# Reshaping a minibinder interface against RaiA

Target, the ribosome-associated translation inhibitor RaiA: MNISVKSVHFHADQKLVNYIEKKISRLNRYFDRTNIEAEVHLKLQDNGGRVQDKITEVKLHVPGGWMMDKKTSKTFESAINASVDTLRRQLLRHKEKTNGHGRIIEE

Starting design, an 84-residue minibinder: MSRAERYEAVIRRLLRRIEAAIERLGGDMPAQDAENFRAMAGHVAEKLAGGEYNERQLRENVYFLRILYDELLYRERAARRRRQ

Backbone model:
């Protein structure tokens, strides 16, 4: 899986980038023999408080289209965790339907 | 009817169902999510209108649109559970 992590108007440290890459890479298990690509954009949002909100935008390029999710949280780690959970749920549900439908009918 | 024509018909049906599901959800879904679903489905609609595709690409579009539609149906069920 190819993962591109880009930060907008700030420098994300390598520990954060490594964390994001590790979490996103777990989604590859839902794509049989296909290398998918992921684009992650990290943004800081001024909200008038002392601690800026952290925005993640995840785009997965999959066969037939792309899947996208955007989360806002107090840390990038929690935002990326939430996005991965959302995308994982969508992929898991689809894989279960495909496996049950196509495999059983052919046999 | 050719296999490509069958896939095209399924795509058109899924696009209609996706839009209807987004409208039914309305405010039960964040506006950004609705915009994202429309953009993802709209990309397939644009490809179909352009006419430059092969059977494999059409089949992949069908699988992709089913992922989107299944998620929207899940969100509708979740929204109904919150009201009960």
């Amino acid at each position: 899986m190819n993962i591109s992590v880009k930060s907008v108007h700030f420098h994300a440290d390598q520990k954060l980038v490594n964390y994001i890459e590790k979490k996103i890479s777990r989604l590859n298990r839902y794509f049989d023999r296909t290398n998918i690509e992921a684009e992650v954009h990290l943004k800081l949002q001024d909200n008038g408080g002392r601690v800026q909100d952290k925005i993640t935008e995840v785009k997965l390029h999959v066969p037939g289209g792309w899947m996208m999710d955007k989360k806002t949280s107090k840390t990038f780690e929690s935002a990326i965790n939430a996005s991965v959970d959302t995308l994982r749920r969508q992929l898991l549900r689809h894989k279960e339907k495909t496996n049950g439908h196509g495999r059983i009918i052919e046999e | 009817m050719s296999r490509a024509e069958r896939y095209e018909a399924v795509i058109r049906r899924l696009l209609r169902r996706i839009e209807a599901a987004i409208e039914r959800l309305g405010g039960d879904m964040p506006a950004q999510d609705a915009e994202n679903f429309r953009a993802m489905a709209g990309h397939v609609a644009e490809k179909l209108a352009g006419g430059e595709y092969n059977e494999r690409q059409l089949r992949e579009n069908v699988y992709f649109l089913r992922i989107l539609y299944d998620e929207l149906l899940y969100r509708e069920r979740a929204a109904r559970r919150r009201r009960q």

The site on RaiA spanned a loop (Val62 to Gly65), a strand carrying the hydrophobic Trp66, Met67 and Met68, and a basic helix presenting Arg89, Gln90, Arg93, His94 and Lys97. The binder began with helix 2 against the strand and helix 3 reaching from the loop to the basic helix.

All structures and binding effects here were computed, and none was measured at the bench. Each variant was compared with its parent, the best design up to that point, and its changes were discarded unless stated otherwise.

## The rim and the face toward the basic helix

N61Q was predicted to be strongly deleterious. Binder Asn61, on helix 3, had only grazed target Gly64, and the glutamine variant could not be placed reliably. So faint a contact does not explain why an extra methylene cost so much.

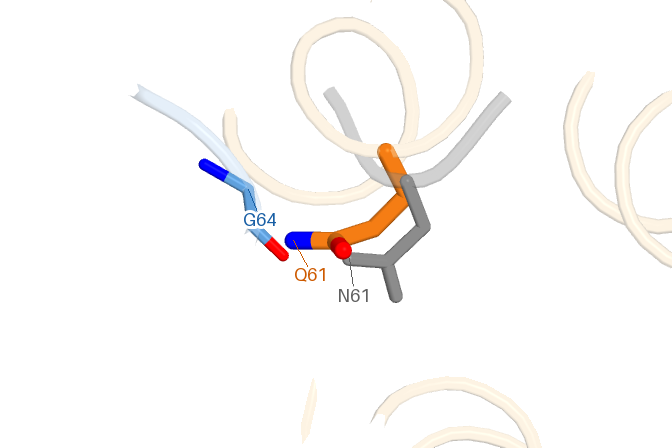
N61Q near target Gly64, with the old side chain gray, the new one orange and the target blue. These views use one predicted model apiece and draw its polar contacts as dashes; a bond that most other predictions lack is treated as absent in the text.

I67K+Y74Q scored far below the parent in silico. On binder helix 3, Ile67 had rested against target His94, and Tyr74 against target Arg89 and Arg93. No dependable binding arrangement emerged. A lysine facing a basic helix and the loss of an aromatic ring were both plausible liabilities.

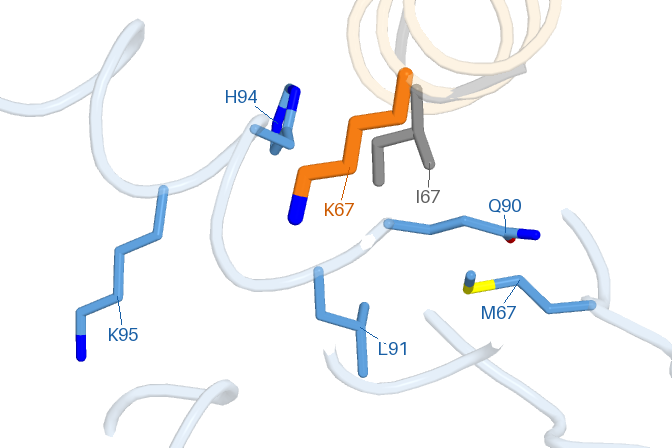
I67K laid onto the parent's pose, near target Met67, Gln90, His94 and Lys95.

With A39I, the modelled interaction got weaker. Ala39 on binder helix 2 had just brushed target Trp66, and isoleucine left the docking uncertain. There may have been too little room for a larger, β-branched side chain.

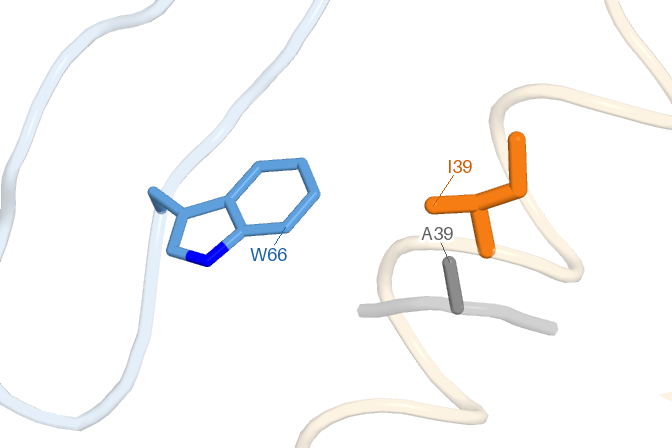
A39I beside target Trp66.

I67A+E71R underperformed badly in silico. The changes trimmed the side chain lying against target His94 and reversed the charge of binder Glu71, which had formed salt bridges with target Arg89 and Arg93. The complex could no longer be modelled with confidence. Lost packing, charge repulsion or both could have been responsible.

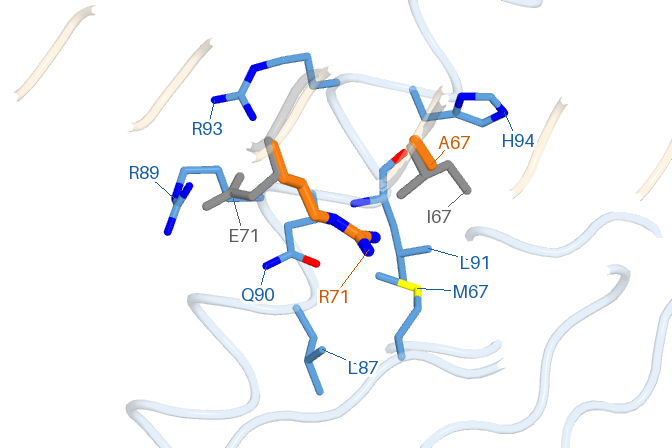
I67A+E71R laid onto the parent's pose, near target Arg89, Gln90, Arg93 and His94.

I67Y+R75E was predicted to be very damaging. Tyrosine replaced the isoleucine next to target His94, while binder Arg75 had made only glancing contact with target Gln90. The variant had no trustworthy placement. An acid would seem suited to this basic surface, so the bulky, polar tyrosine was a suspect, though neither change was tested alone.

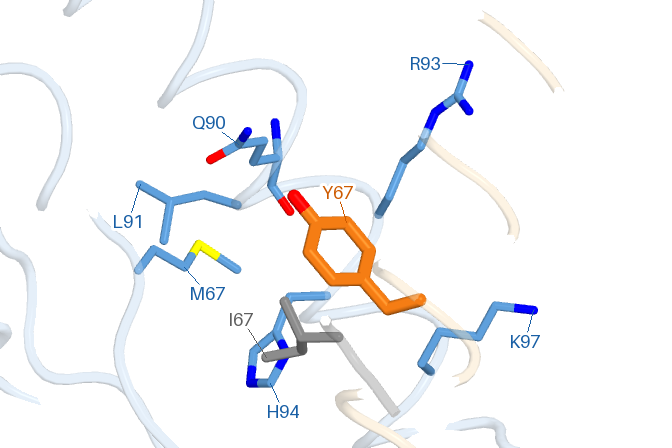
I67Y among target Met67, Gln90, Arg93, His94 and Lys97.

G27P+I67M came out neutral in the prediction, and the parent was retained. Binder position 27, in a loop, made no consistent target contact with either residue. The new methionine kept the contact with target His94 and also reached the target's own Met67. Meanwhile, binder Tyr63 traded target His94 for a hydrogen bond to the backbone of target Gly102. A flexible hydrophobic residue apparently could stand in for isoleucine.

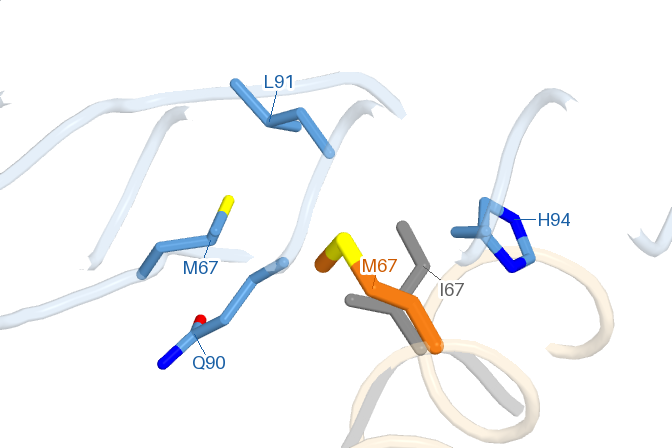
I67M with target Met67, Gln90, Leu91 and His94.

Y74Q on its own weakened the modelled interaction. Glutamine still touched target Arg93 but lost Arg89, suggesting that a broad ring covered these arginines better. The setback was smaller than with I67K+Y74Q, which implied that the lysine had done additional harm there.

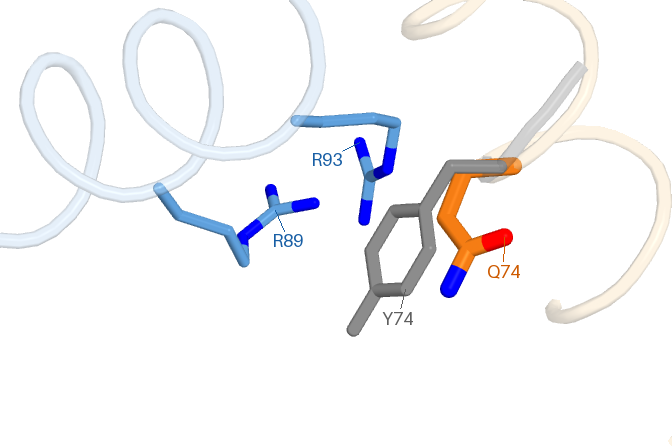
Y74Q beside target Arg89 and Arg93.

## Helix 3 aromatics and the target's loop and strand

F64Y was predicted to be highly beneficial, and this variant became the parent. Binder Phe64 had lain against target Val62, Gly64, Gly65 and Trp66. The binder now shifted, with Tyr64 lying along the target strand at Trp66, Met67 and Met68.

Helix 2 changed partners too. Binder Met40 left target Trp66 and Met67, and binder His43 left Trp66. In exchange, binder Gln32 reached target Thr72, while binder Asn36 touched target Lys70 and hydrogen-bonded to Thr72. The added hydroxyl probably favored a different seating, so the gain may have belonged to the whole rearrangement.

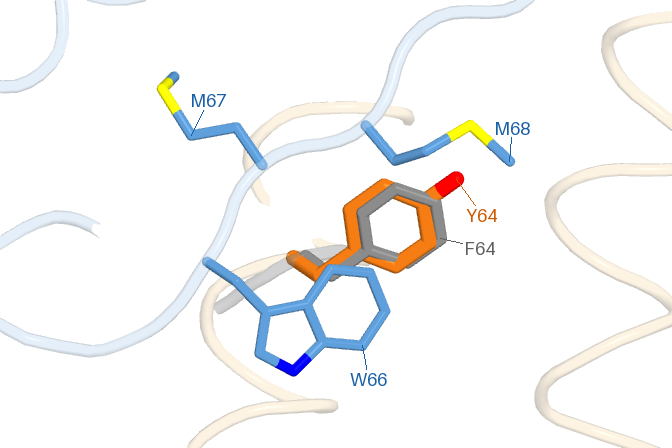
F64Y with target Trp66, Met67 and Met68, the old binder laid onto the new pose.

I67F+Y74F fell far below this new parent in silico. Binder Ile67 had been nestled among target Met67, Gln90 and His94, and binder Tyr74 had leaned on target Arg89. With both replaced, the docking was unreliable. Crowding at 67 or the missing hydroxyl at 74 might have contributed.

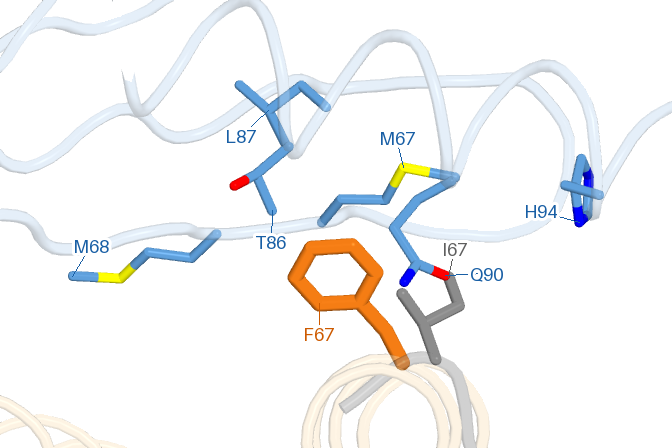
I67F near target Met67, Met68, Gln90 and His94.

Y63L+Y64L made the modelled interaction much weaker. Binder Tyr63 had covered target Val62, Gly64, Gly65 and Trp66, the patch once held by Phe64, whereas Leu63 met target His94. Binder Leu64 kept target Met67 but exchanged Trp66 and Met68 for Gly64 and Gly65. As the binder moved, its His43 returned to target Trp66 and its Asn36 lost the bond to target Thr72. This resembled the starting arrangement, suggesting that one or both rings supported the newer seating.

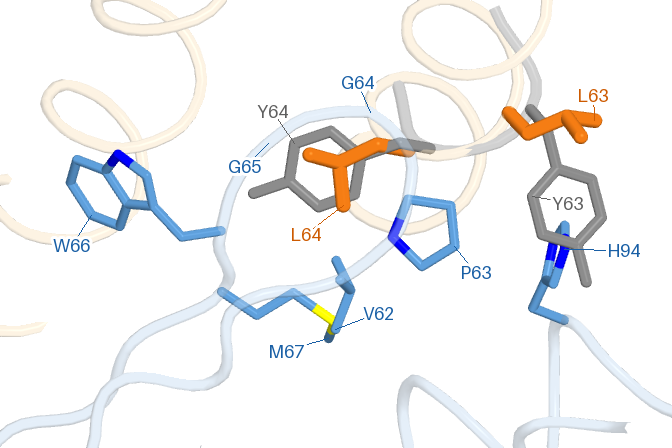
Y63L+Y64L with target Val62 through Met67 and His94, the old binder laid onto the new pose.

Y64F+I67F was predicted to be tolerated, about level with the parent, and was not carried forward. Binder Phe64 returned to the target loop while still touching Trp66 and Met67, and binder Phe67 kept the isoleucine's partners. The pose shifted, taking binder Gln32 and Asn36 from target Thr72 back to Lys70 and Met68, respectively.

This variant differed from the start only by I67F, yet matched a much better design. Phenylalanine at 67 therefore seemed useful alongside Phe64 and Tyr74, despite the poor result alongside Tyr64 and Phe74.

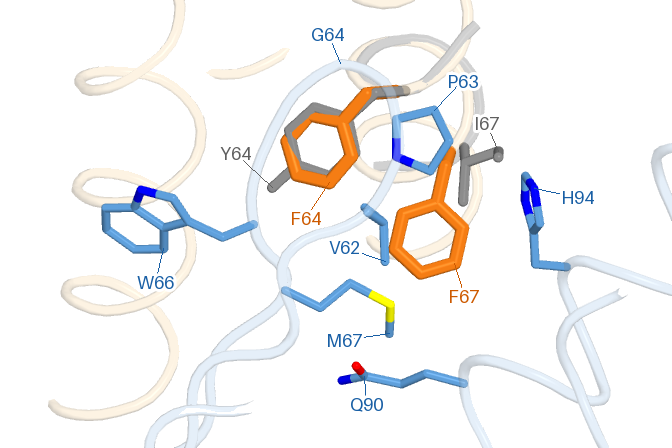
Y64F+I67F with target Val62, Trp66, Met67, Gln90 and His94, the old binder laid onto the new pose.

## Charged contacts along helix 3

D70V was strongly deleterious in the prediction. Binder Asp70 had made a hydrogen bond to target His94 and a salt bridge with target Lys97. Valine can provide neither, which probably explains why no convincing complex formed in the model.

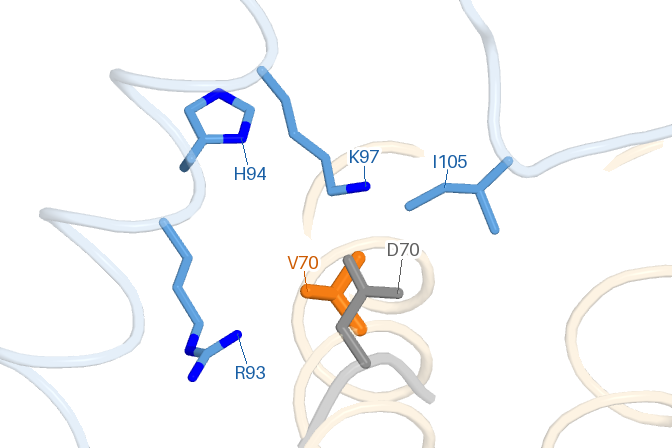
D70V near target Arg93, His94, Lys97 and Ile105.

Y74D underperformed by a wide margin in silico. The binder's ring had lain against target Arg89, and aspartate left the placement in doubt. An acid near arginines looks attractive, but this result and Y74Q both suggested that the position needed reach and packing surface.

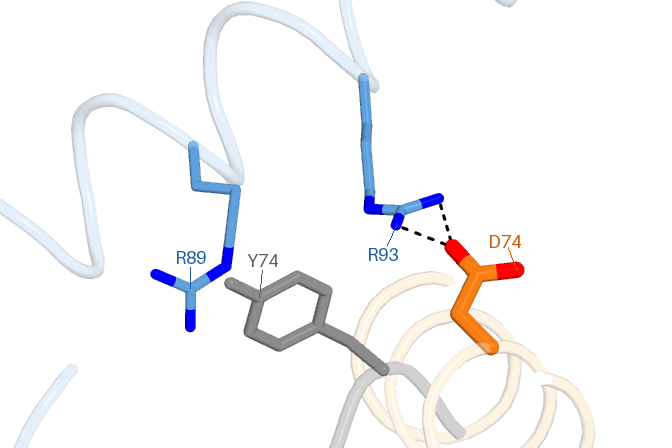
Y74D beside target Arg89 and Arg93.

For A39L+R66W, the modelled interaction got far weaker. Binder Ala39 had skimmed target Lys70, and binder Arg66 had formed a salt bridge with target Glu107. The variant could not be docked with any certainty. Added bulk at 39, as with A39I, and the loss of the charge pair were both possible causes.

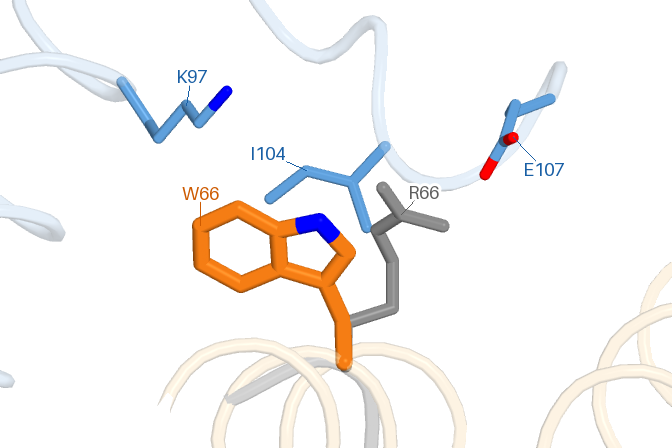
R66W near target Lys97, Ile104 and Glu107.

R66G scored below the parent in the prediction. Glycine gave up the bridge to target Glu107 without finding a lasting contact, and binder Asp70 lost its hydrogen bond to target His94. Glycine's low helix propensity may also have loosened this stretch of helix 3.

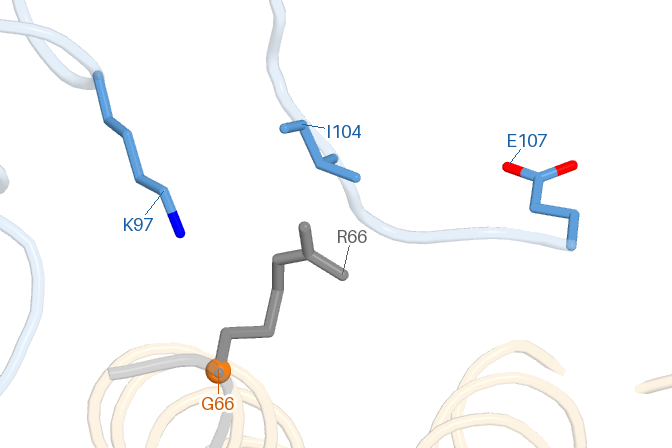
R66G with target Lys97, Ile104 and Glu107.

N61H+E71D was predicted to be advantageous, and both changes were kept. Binder His61 settled against target Trp66, which Asn61 had scarcely reached. Binder Glu71 had paired with target Arg89, whereas the shorter Asp71 paired with target Arg93 and lay against Gln90, hydrogen-bonding to it.

The binder shifted again. Its Gln32 and Asn36 let go of target Thr72, while its Asn36 and Tyr64 gained hydrogen bonds to the target backbone at Lys70 and Met68, respectively. The ring contact, the shorter acid or both may have encouraged this fit, since neither change was isolated.

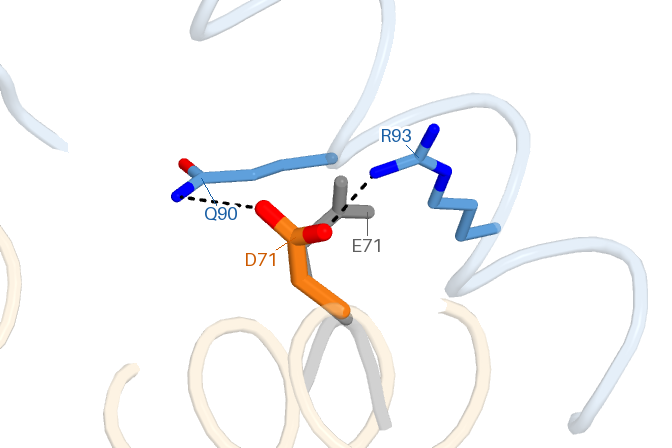
E71D with target Gln90 and Arg93, the old binder laid onto the new pose.

## The whole interface

The best design carried N61H+F64Y+E71D. It far outperformed the start in silico, and its interface was predicted with confidence.

Final sequence: MSRAERYEAVIRRLLRRIEAAIERLGGDMPAQDAENFRAMAGHVAEKLAGGEYNERQLREHVYYLRILYDDLLYRERAARRRRQ

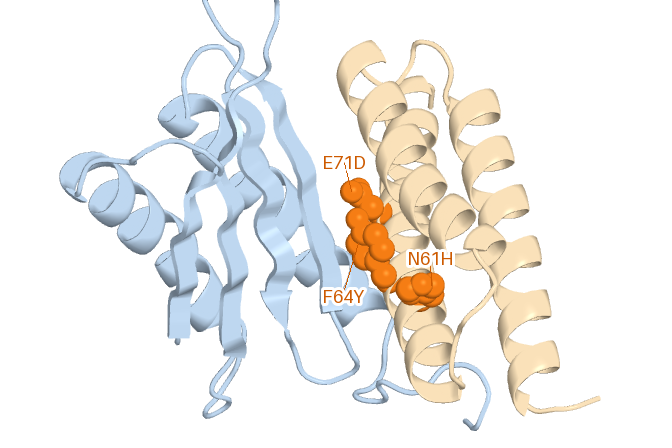
The final complex, with the target pale blue, the binder pale orange and the side chains of N61H+F64Y+E71D as orange spheres.

The predictions favored a binder whose helix 3 offered rings to RaiA's loop and strand, and acids to its basic helix. Binder Tyr63 covered the loop, Tyr64 followed the strand, and His61 met target Trp66, with support from Asn36 and Met40 on helix 2. Tyrosine at 64 gave the clearest gain from a single change. Binder position 67 suited a hydrophobic side chain: isoleucine, or methionine or phenylalanine when accompanied by Phe64.

On the polar side, the models favored binder Asp70 facing target His94 and Lys97, an acid at 71 facing target Gln90 and Arg93, and tyrosine at 74 against the target's arginines. They also preferred arginine at binder position 66, which ended up against target Ile104.

The changes to avoid, as predicted, were removing the acid at 70, putting smaller polar residues at 74, enlarging Ala39, and placing glycine at 66 or glutamine at 61. Positive charge at 67 or 71 and leucines at 63 and 64 also looked unfavorable, though that evidence came only from paired changes.